User: The starting design is an antibody Fv against a DUF1636 domain-containing protein from Rhodobacterales. How does it sit on the target?

Target: MTNTPELRLLVCSTCRRECGSALEEAARVQVALAAAGIMAQVGEFACFGGCETPISIAVQAEGRASYVFSDLPPDWPEGDIAAFCRLYLDTPAGWIEDARPAGEIRFHLRARVPSLTKCD

Starting design: VH: EVQLVESGGGLIQPGGSLRLSCSASEFTIRDYFMTWVRQAPGKGLEWVSIILRSGRTYYADSVKGRFSISRDDSRNTLYLQMNSLRAEDTAVYYCARAQFDSFSKYLTMYLDIWGQGTMVTVSS VL: QSALTQPPSASGSPGQSVTISCTGTRSNIGGYNYVSWYQQHPGKAPKLIISEDSKRPSGVPARFSGSKSGNRASLTVSGLQTEDEADYYCSSYNPSSLSAVFGTGTKVTVL

Folding the sequences together gives this model.
Amino acid sequence: MTNTPELRLLVCSTCRRECGSALEEAARVQVALAAAGIMAQVGEFACFGGCETPISIAVQAEGRASYVFSDLPPDWPEGDIAAFCRLYLDTPAGWIEDARPAGEIRFHLRARVPSLTKCD
Amino acid sequence: EVQLVESGGGLIQPGGSLRLSCSASEFTIRDYFMTWVRQAPGKGLEWVSIILRSGRTYYADSVKGRFSISRDDSRNTLYLQMNSLRAEDTAVYYCARAQFDSFSKYLTMYLDIWGQGTMVTVSS
Amino acid sequence: QSALTQPPSASGSPGQSVTISCTGTRSNIGGYNYVSWYQQHPGKAPKLIISEDSKRPSGVPARFSGSKSGNRASLTVSGLQTEDEADYYCSSYNPSSLSAVFGTGTKVTVL
């Protein structure tokens, strides 16, 4: 068993919420990722620049694309996030072209940025 | 003073039910993750259940489906409903306040305030 | 689920130092998880004495110190006093269930 995370998931700590908190959302998704057998580093991060469309999360891993989702509902389904993360890890370079297996999360994609690696 | 006081323990037959209460003083339980931890006589500490600020709940596998954690924000009181009790549930039950934090690099949890406990004995 | 391993007992004379080990796996103690320590006198509730590997809460004497290296955490009680006779438990966070995993406990005896 490796103690090295396969991906990092960040919950925006400054996004406006009527109730709950980013820390609690991070706790929920960490449980869901562990249940899916995914070793993830889950935490908070200030401001992804999506203040008009709260709530935001980001997913990244070394050598893979980075994804930002926004406009997530307050009780966003951590199960859909876990399904996305499984697809992300199973996809070369994390560049997902068909996100239907990840359910509703696909409608919340705000940004997808290629990995720094590659070229040459 | 910041304090937690448990009540509701007692002697019960296997298959019976009990509800434990935990009253909080000088802090609001809704603002924290709240937990139950138990300790069988002469044994170590075992986590039982947690309720998040949002009301989401999680349980140890040994009690899942039989125990239910809840709270009443207007009474500032935490509850543990224990059904289908078994002899191995015999323990002192503590309620505890959890500090849950993403300080530094990783999520962490520790229990900073504990009640004095209430004894539950499950015996024929 | 899986307990953290502690020696069942440790002892020392007043004024000496006692160190208690807490051994886990890379997934529960390694460099990615924080350890807390609890003191429990007979018939009393546990009390937090160390959080986040080495942080002392207000009111905990400076003679209690904690450290962590690899899969092993340690609690040291220096300048041992008779009131330090108690059971000591380490604990780590288990993200799979939002739970605390407790060590097996160490009884400290002051000779």

Advisor: It sits mainly on a target helix. Heavy Phe33, Leu52 and Ser54 gather around target Glu24, while CDR-H3 covers target Leu23, Ala26 and Ala27 and reaches toward a neighboring strand. CDR-L3 meets target Ala27, Gln30 and Val31.

All structures and binding effects here are computed predictions, not measurements. Numbering runs sequentially along each chain, without an antibody scheme, and each round builds on the best design so far, called the reference.

User: The first round is heavy p.Leu107Met, in CDR-H3, where the leucine rests against target Ala26 and Gln30. Does the variant lose or gain predicted affinity?

Advisor: It loses predicted affinity, so the starting design remains the reference. The variant cannot be placed reliably, leaving its contacts unknown. A branched leucine may fit this patch of helix better than a flexible methionine.

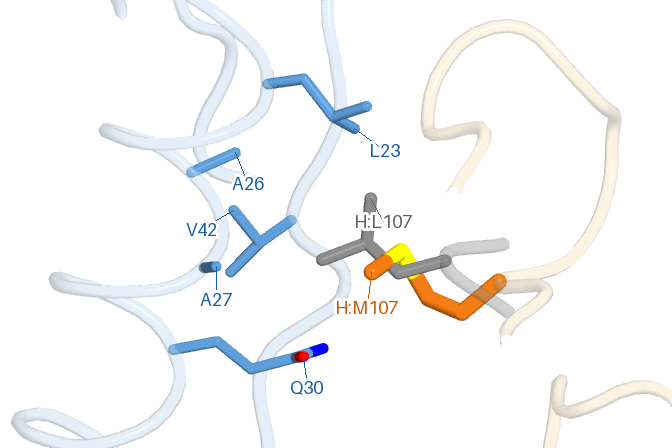
Heavy p.Leu107Met overlaid on the reference pose near target Ala26 and Gln30, with the old side chain gray, the new one orange and target residues blue. The close-ups each come from a single predicted structure, whose polar contacts are dashed; the text counts only contacts that most of the models share.

User: Next is heavy p.Arg56Met + light p.Tyr32Met. The CDR-H2 arginine forms a salt bridge with target Glu78 and lies against the like-charged target Arg28; the CDR-L1 tyrosine touches target Asn3. Predict the consequence for target engagement.

Advisor: Weaker engagement is predicted, and neither mutation is kept. No dependable pose emerges. Losing the salt bridge could matter, but the two changes cannot be separated.

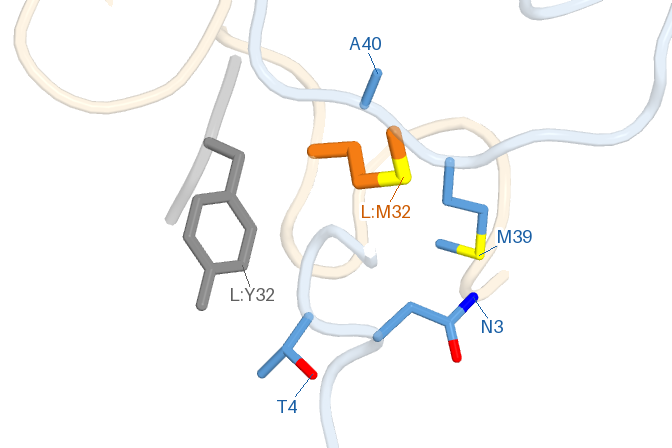
Light p.Tyr32Met with target Asn3, Thr4, Met39 and Ala40.

User: Heavy p.Tyr58Gln replaces a CDR-H2 ring that leans on target Val31. Is this variant going to bind worse?

Advisor: Yes, it is predicted to bind worse, so tyrosine stays. Where glutamine would sit is uncertain, but its polar amide is plausibly a poorer partner for valine than a broad aromatic ring.

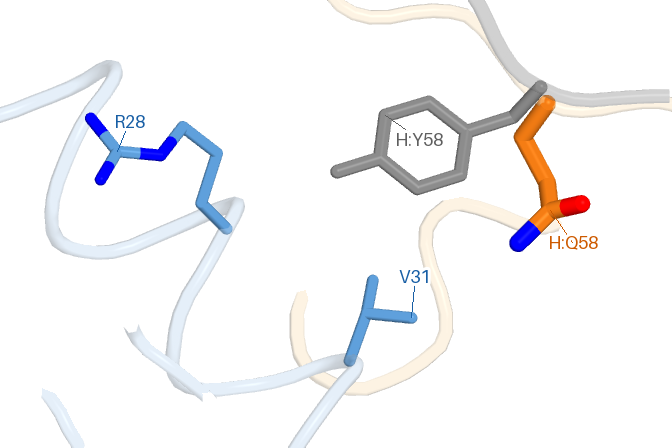
Heavy p.Tyr58Gln overlaid on the reference pose beside target Arg28 and Val31.

User: Take heavy p.Arg53Leu + heavy p.Tyr58Leu. This CDR-H2 arginine only grazes target Ser21 and Glu24, and the tyrosine covers target Val31. Is affinity lost or gained?

Advisor: The prediction is a loss, and the pair is dropped. There is no trustworthy pose to inspect. Removing the tyrosine is a reasonable suspect given the previous round, though either mutation could contribute.

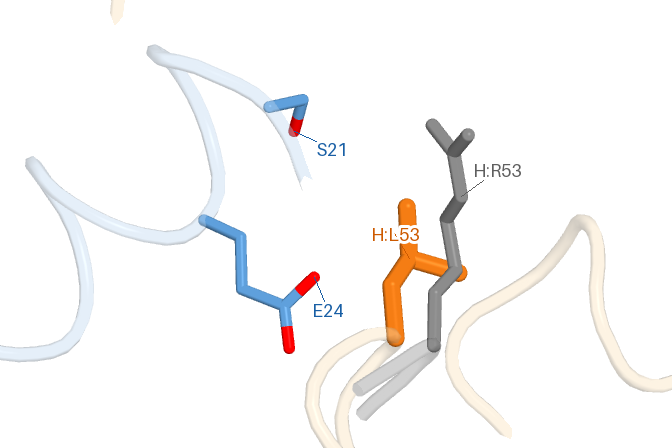
Heavy p.Arg53Leu overlaid on the reference pose near target Ser21 and Glu24.

User: Heavy p.Phe100Ile changes a CDR-H3 ring lying on target Leu23 and Ala27. What follows for engagement?

Advisor: Engagement is expected to weaken, so the reference stands. The new contacts are unresolved. Isoleucine is also hydrophobic, but it branches right beside the backbone, which may be an awkward shape here.

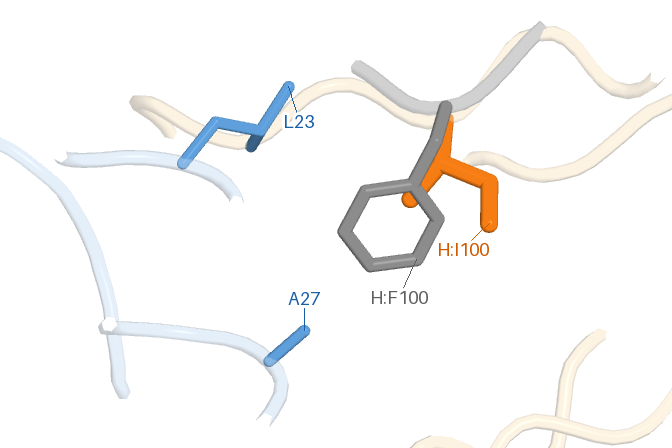
Heavy p.Phe100Ile overlaid on the reference pose by target Leu23 and Ala27.

User: In CDR-L3, light p.Pro95Phe replaces a proline that touches target Gln30. Will it bind worse?

Advisor: Yes, modelled binding is worse, and proline stays. The variant has no convincing placement. Proline restricts the backbone, so replacing it may disturb the shape of the loop.

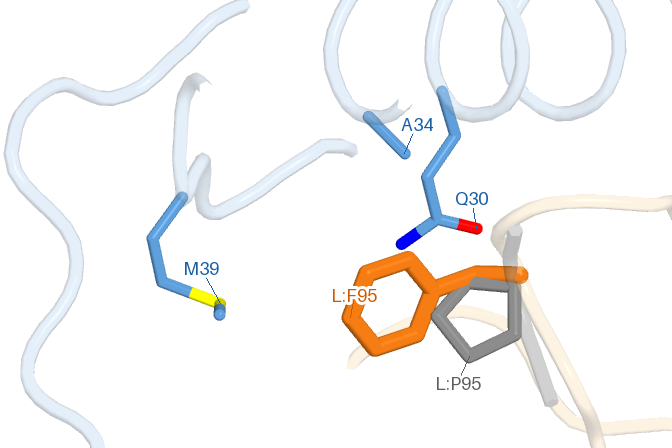
Light p.Pro95Phe with target Gln30, Ala34 and Met39.

User: Heavy p.Ser54Gly removes a CDR-H2 serine that has both a backbone and a side-chain hydrogen bond to target Glu24. Does affinity fall or rise?

Advisor: Neither gain nor loss is predicted, and the reference keeps serine. Glycine retains only the backbone bond, suggesting that the hydroxyl adds little.

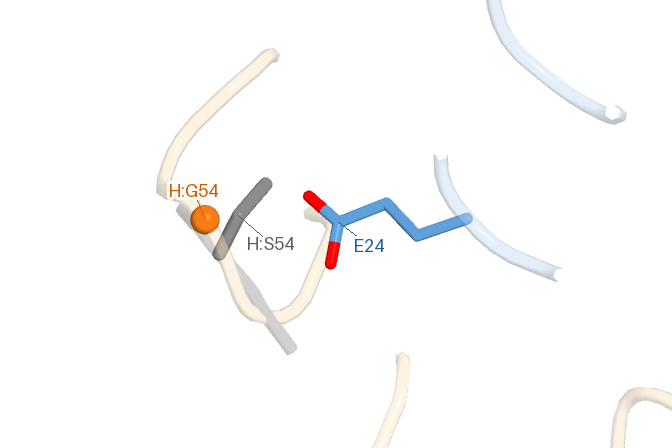
Heavy p.Ser54Gly beside target Glu24.

User: Heavy p.Arg56Lys revisits the arginine that lies against target Arg28 and pairs with target Glu78. Predict the effect on engagement.

Advisor: Computed engagement is weaker, so lysine is not adopted. Its contacts cannot be assigned reliably. Positive charge alone is apparently not enough; arginine's flat end group or hydrogen-bonding geometry may matter.

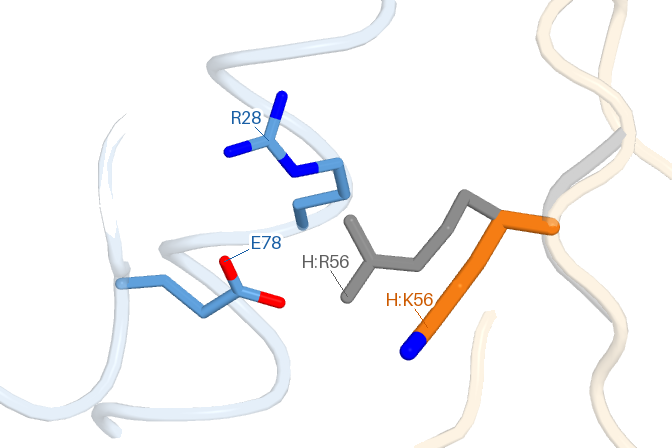
Heavy p.Arg56Lys overlaid on the reference pose with target Arg28 and Glu78.

User: Heavy p.Ser102Ile replaces a CDR-H3 serine that hydrogen-bonds to target Glu44. Is binding going to be worse?

Advisor: No, it is predicted to be better, and this variant becomes the reference. Isoleucine gives up the hydrogen bond and settles on target Ala26 and Ala27, whose small nonpolar side chains probably leave room for a larger hydrophobic partner.

The surroundings shift too. Heavy Phe103 gains contact with target Ala22 and Leu23, and heavy Arg53 forms a salt bridge with target Glu24. Heavy Lys105 loses its backbone hydrogen bond to target Gln41, heavy Leu107 leaves target Ala26, and light Tyr32 leaves target Asn3.

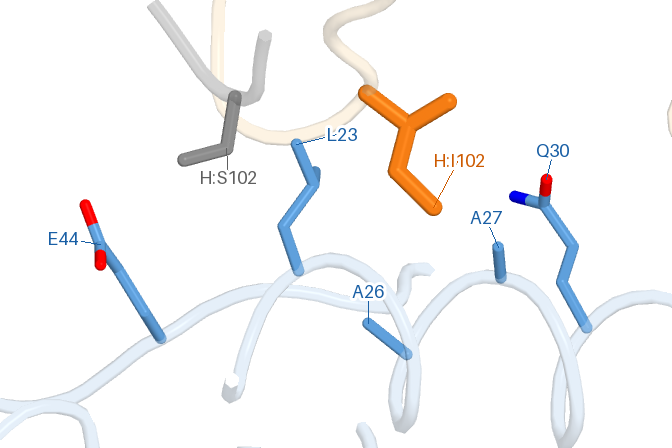
Heavy p.Ser102Ile with target Leu23, Ala26, Ala27 and Glu44.

User: Heavy p.Arg53Glu reverses a charge. The arginine now hydrogen-bonds to target Ser21 and has a backbone hydrogen bond and that salt bridge with target Glu24. Does the variant lose or gain affinity?

Advisor: It gains predicted affinity and is carried forward. Glutamate keeps both hydrogen bonds, and heavy Leu52 picks up contact with target Arg28. That packing may help, but a salt bridge has given way to neighboring negative charges, so the contacts do not really explain the gain.

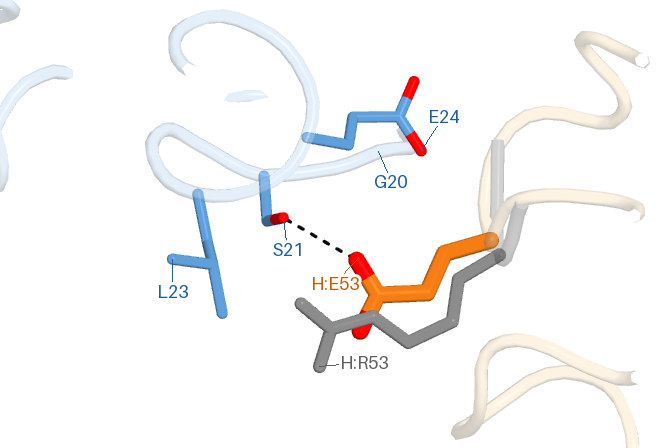
Heavy p.Arg53Glu with target Gly20, Ser21, Leu23 and Glu24.

User: Light p.Pro95Ile returns to the proline against target Gln30. What is the consequence for engagement?

Advisor: Far weaker engagement is predicted, so proline remains. Isoleucine still touches target Gln30, but heavy Tyr58 loses target Val31. With phenylalanine also unfavorable, proline may be holding a loop shape that supports the nearby interface.

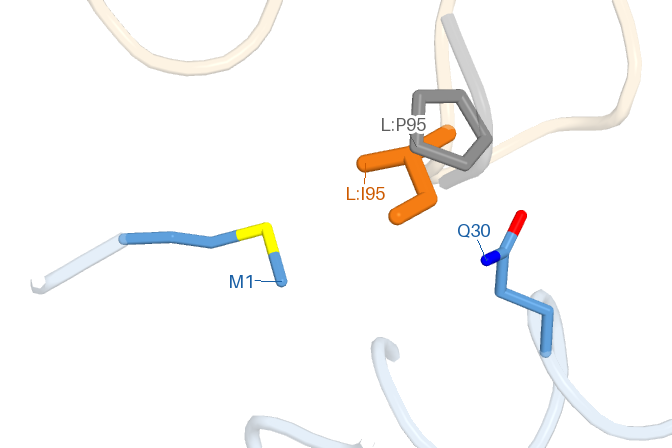
Light p.Pro95Ile with target Met1 and Gln30.

User: Heavy p.Leu52Arg changes the CDR-H2 leucine nestled against target Glu24 and Arg28. Will this one bind worse?

Advisor: Yes, far worse in the prediction, and leucine stays. No reliable pose is found. Although arginine could in principle pair with the glutamate, it probably disrupts close packing and brings positive charge near target Arg28.

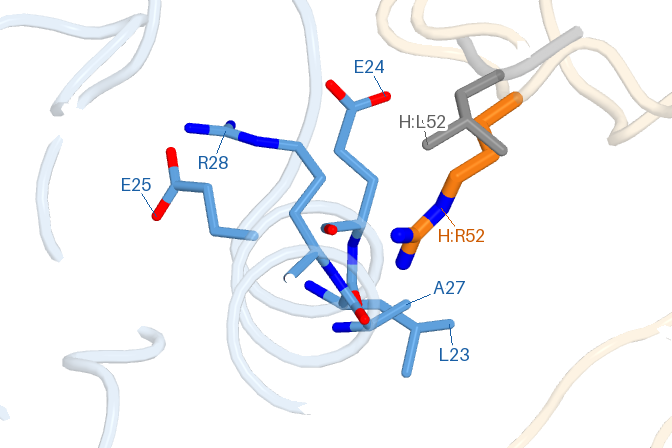
Heavy p.Leu52Arg overlaid on the reference pose near target Glu24, Ala27 and Arg28.

User: Consider heavy p.Arg56His + heavy p.Phe100Leu. The arginine still lies on target Arg28 and bridges to target Glu78, while the phenylalanine covers target Leu23 and Ala27. Is affinity lost or gained?

Advisor: A gain is predicted, and both mutations enter the reference. Histidine loses the salt bridge but rests against target Arg28 and hydrogen-bonds to it. Leucine keeps only the contact with target Leu23, which heavy Ile102 now also reaches.

A flat, mostly neutral histidine may ease repulsion while offering polar contacts that methionine lacks. Neither mutation is tested alone, however, so the credit belongs to the pair.

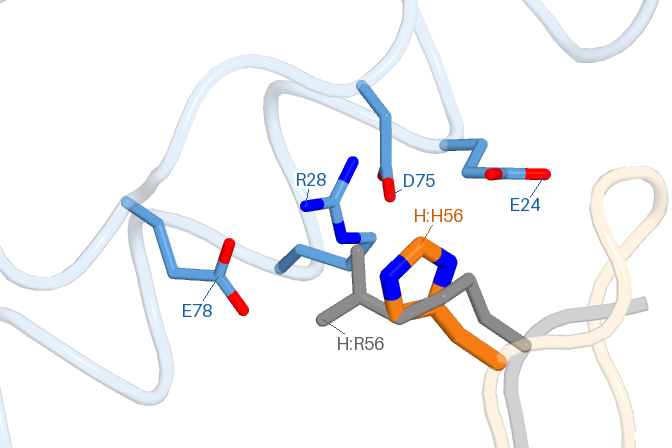
Heavy p.Arg56His with target Glu24, Arg28, Asp75 and Glu78.

User: Heavy p.Phe33Tyr adds a hydroxyl to the CDR-H1 ring resting on target Glu24. Predict what happens to engagement.

Advisor: It is expected to weaken, so phenylalanine stays. Tyrosine keeps that contact and hydrogen-bonds to target Ser21, while light Leu98 gains target Arg28. But heavy Glu53 loses its own bond to that serine, and heavy Leu100 leaves target Leu23. The new bond seems to come at the expense of existing contacts.

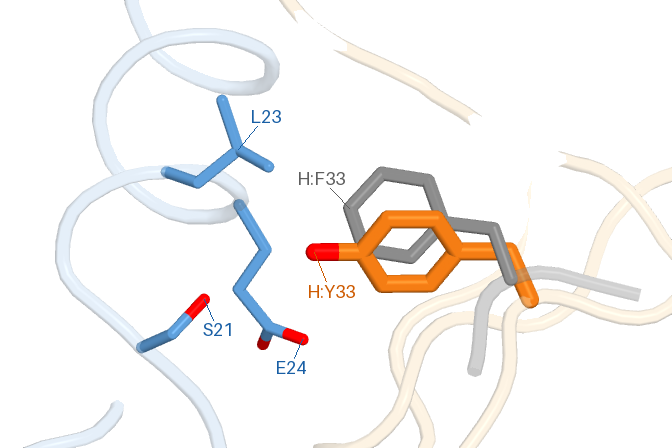
Heavy p.Phe33Tyr with target Ser21, Leu23 and Glu24.

User: Heavy p.Tyr58Thr replaces the ring that now spans target Arg28 and Val31. Is the variant going to bind worse?

Advisor: Yes, predicted binding is far worse, and the reference is unchanged. The pose is uncertain, but threonine is probably too short to span both residues. Together with the glutamine and leucine variants, this points to a preference for the large ring.

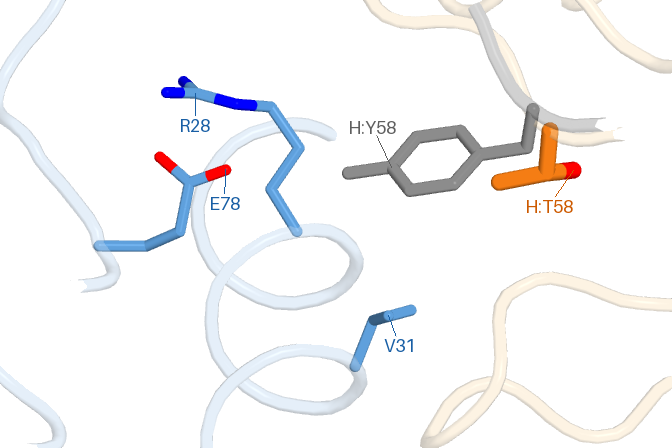
Heavy p.Tyr58Thr overlaid on the reference pose with target Arg28, Val31 and Glu78.

User: Light p.Ser96Arg changes a CDR-L3 serine that just brushes target Val31 and Ala34. Does affinity go down or up?

Advisor: Predicted affinity is about the same, so serine is retained. Arginine makes fuller contact with target Ala34, but this spot may be too peripheral to contribute much.

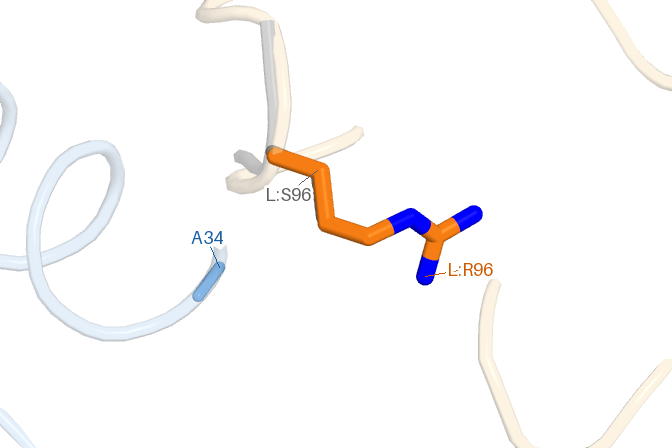
Light p.Ser96Arg beside target Ala34.

User: Heavy p.Leu100Trp replaces the leucine touching target Leu23. What do you predict for engagement?

Advisor: Much weaker engagement is expected, and leucine stays. The variant cannot be positioned with confidence. Tryptophan's double ring may be too bulky for a site that accommodates phenylalanine or leucine.

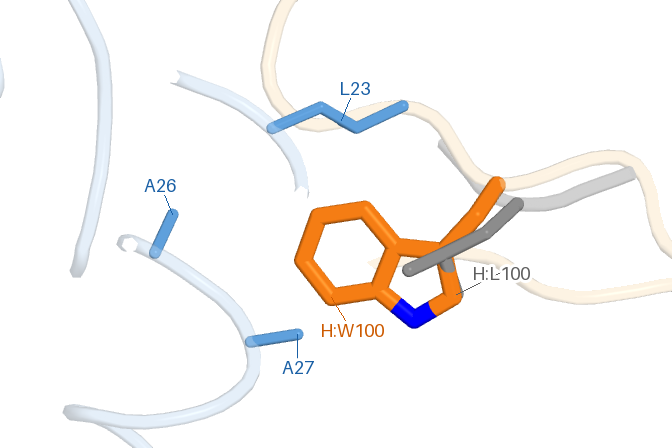
Heavy p.Leu100Trp with target Leu23, Ala26 and Ala27.

User: Which design is best overall, and what does this target want from a binder?

Advisor: The best carries heavy p.Arg53Glu + heavy p.Arg56His + heavy p.Phe100Leu + heavy p.Ser102Ile. It is predicted to bind far better than the starting design, with moderate confidence in the modelled interface.

Final design: VH: EVQLVESGGGLIQPGGSLRLSCSASEFTIRDYFMTWVRQAPGKGLEWVSIILESGHTYYADSVKGRFSISRDDSRNTLYLQMNSLRAEDTAVYYCARAQLDIFSKYLTMYLDIWGQGTMVTVSS VL: QSALTQPPSASGSPGQSVTISCTGTRSNIGGYNYVSWYQQHPGKAPKLIISEDSKRPSGVPARFSGSKSGNRASLTVSGLQTEDEADYYCSSYNPSSLSAVFGTGTKVTVL

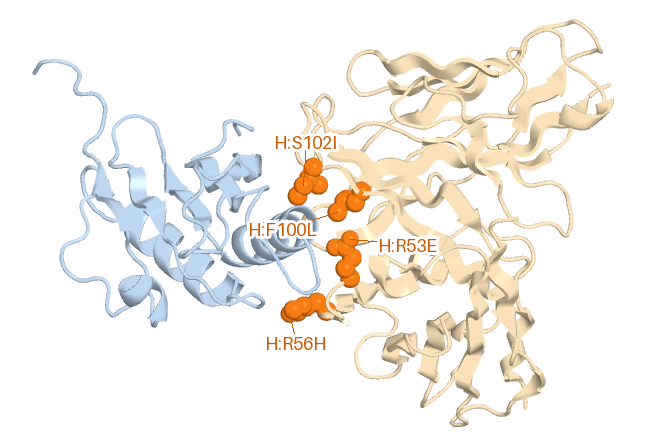
The whole final complex, with the target pale blue, the binder pale orange and side chains that differ from the start as orange spheres.

The predictions favor hydrophobic cover over target Ala22, Leu23, Ala26 and Ala27, supplied by heavy Leu100, Ile102 and Phe103, with the phenylalanine also reaching target Gly43 and Glu44. Around target Ser21 and Glu24, they favor nonpolar packing from heavy Phe33 and Leu52 alongside hydrogen bonds from heavy Glu53 and Ser54, whose hydroxyl appears dispensable.

Farther along the helix, they favor rings: heavy Tyr58 across target Arg28 and Val31, and heavy His56 against target Arg28, the latter supported only together with heavy Leu100. A rigid light Pro95 at target Gln30 and the nonpolar light Leu98 at target Ala27 and Val31 complete the surface.

The predictions argue against arginine at heavy 52, an added hydroxyl at heavy 33, lysine at heavy 56, isoleucine or tryptophan at heavy 100, methionine at heavy 107, and replacing heavy Tyr58 or light Pro95. Overall, they favor side chains shaped to fit the helix over added bulk or the preservation of every salt bridge.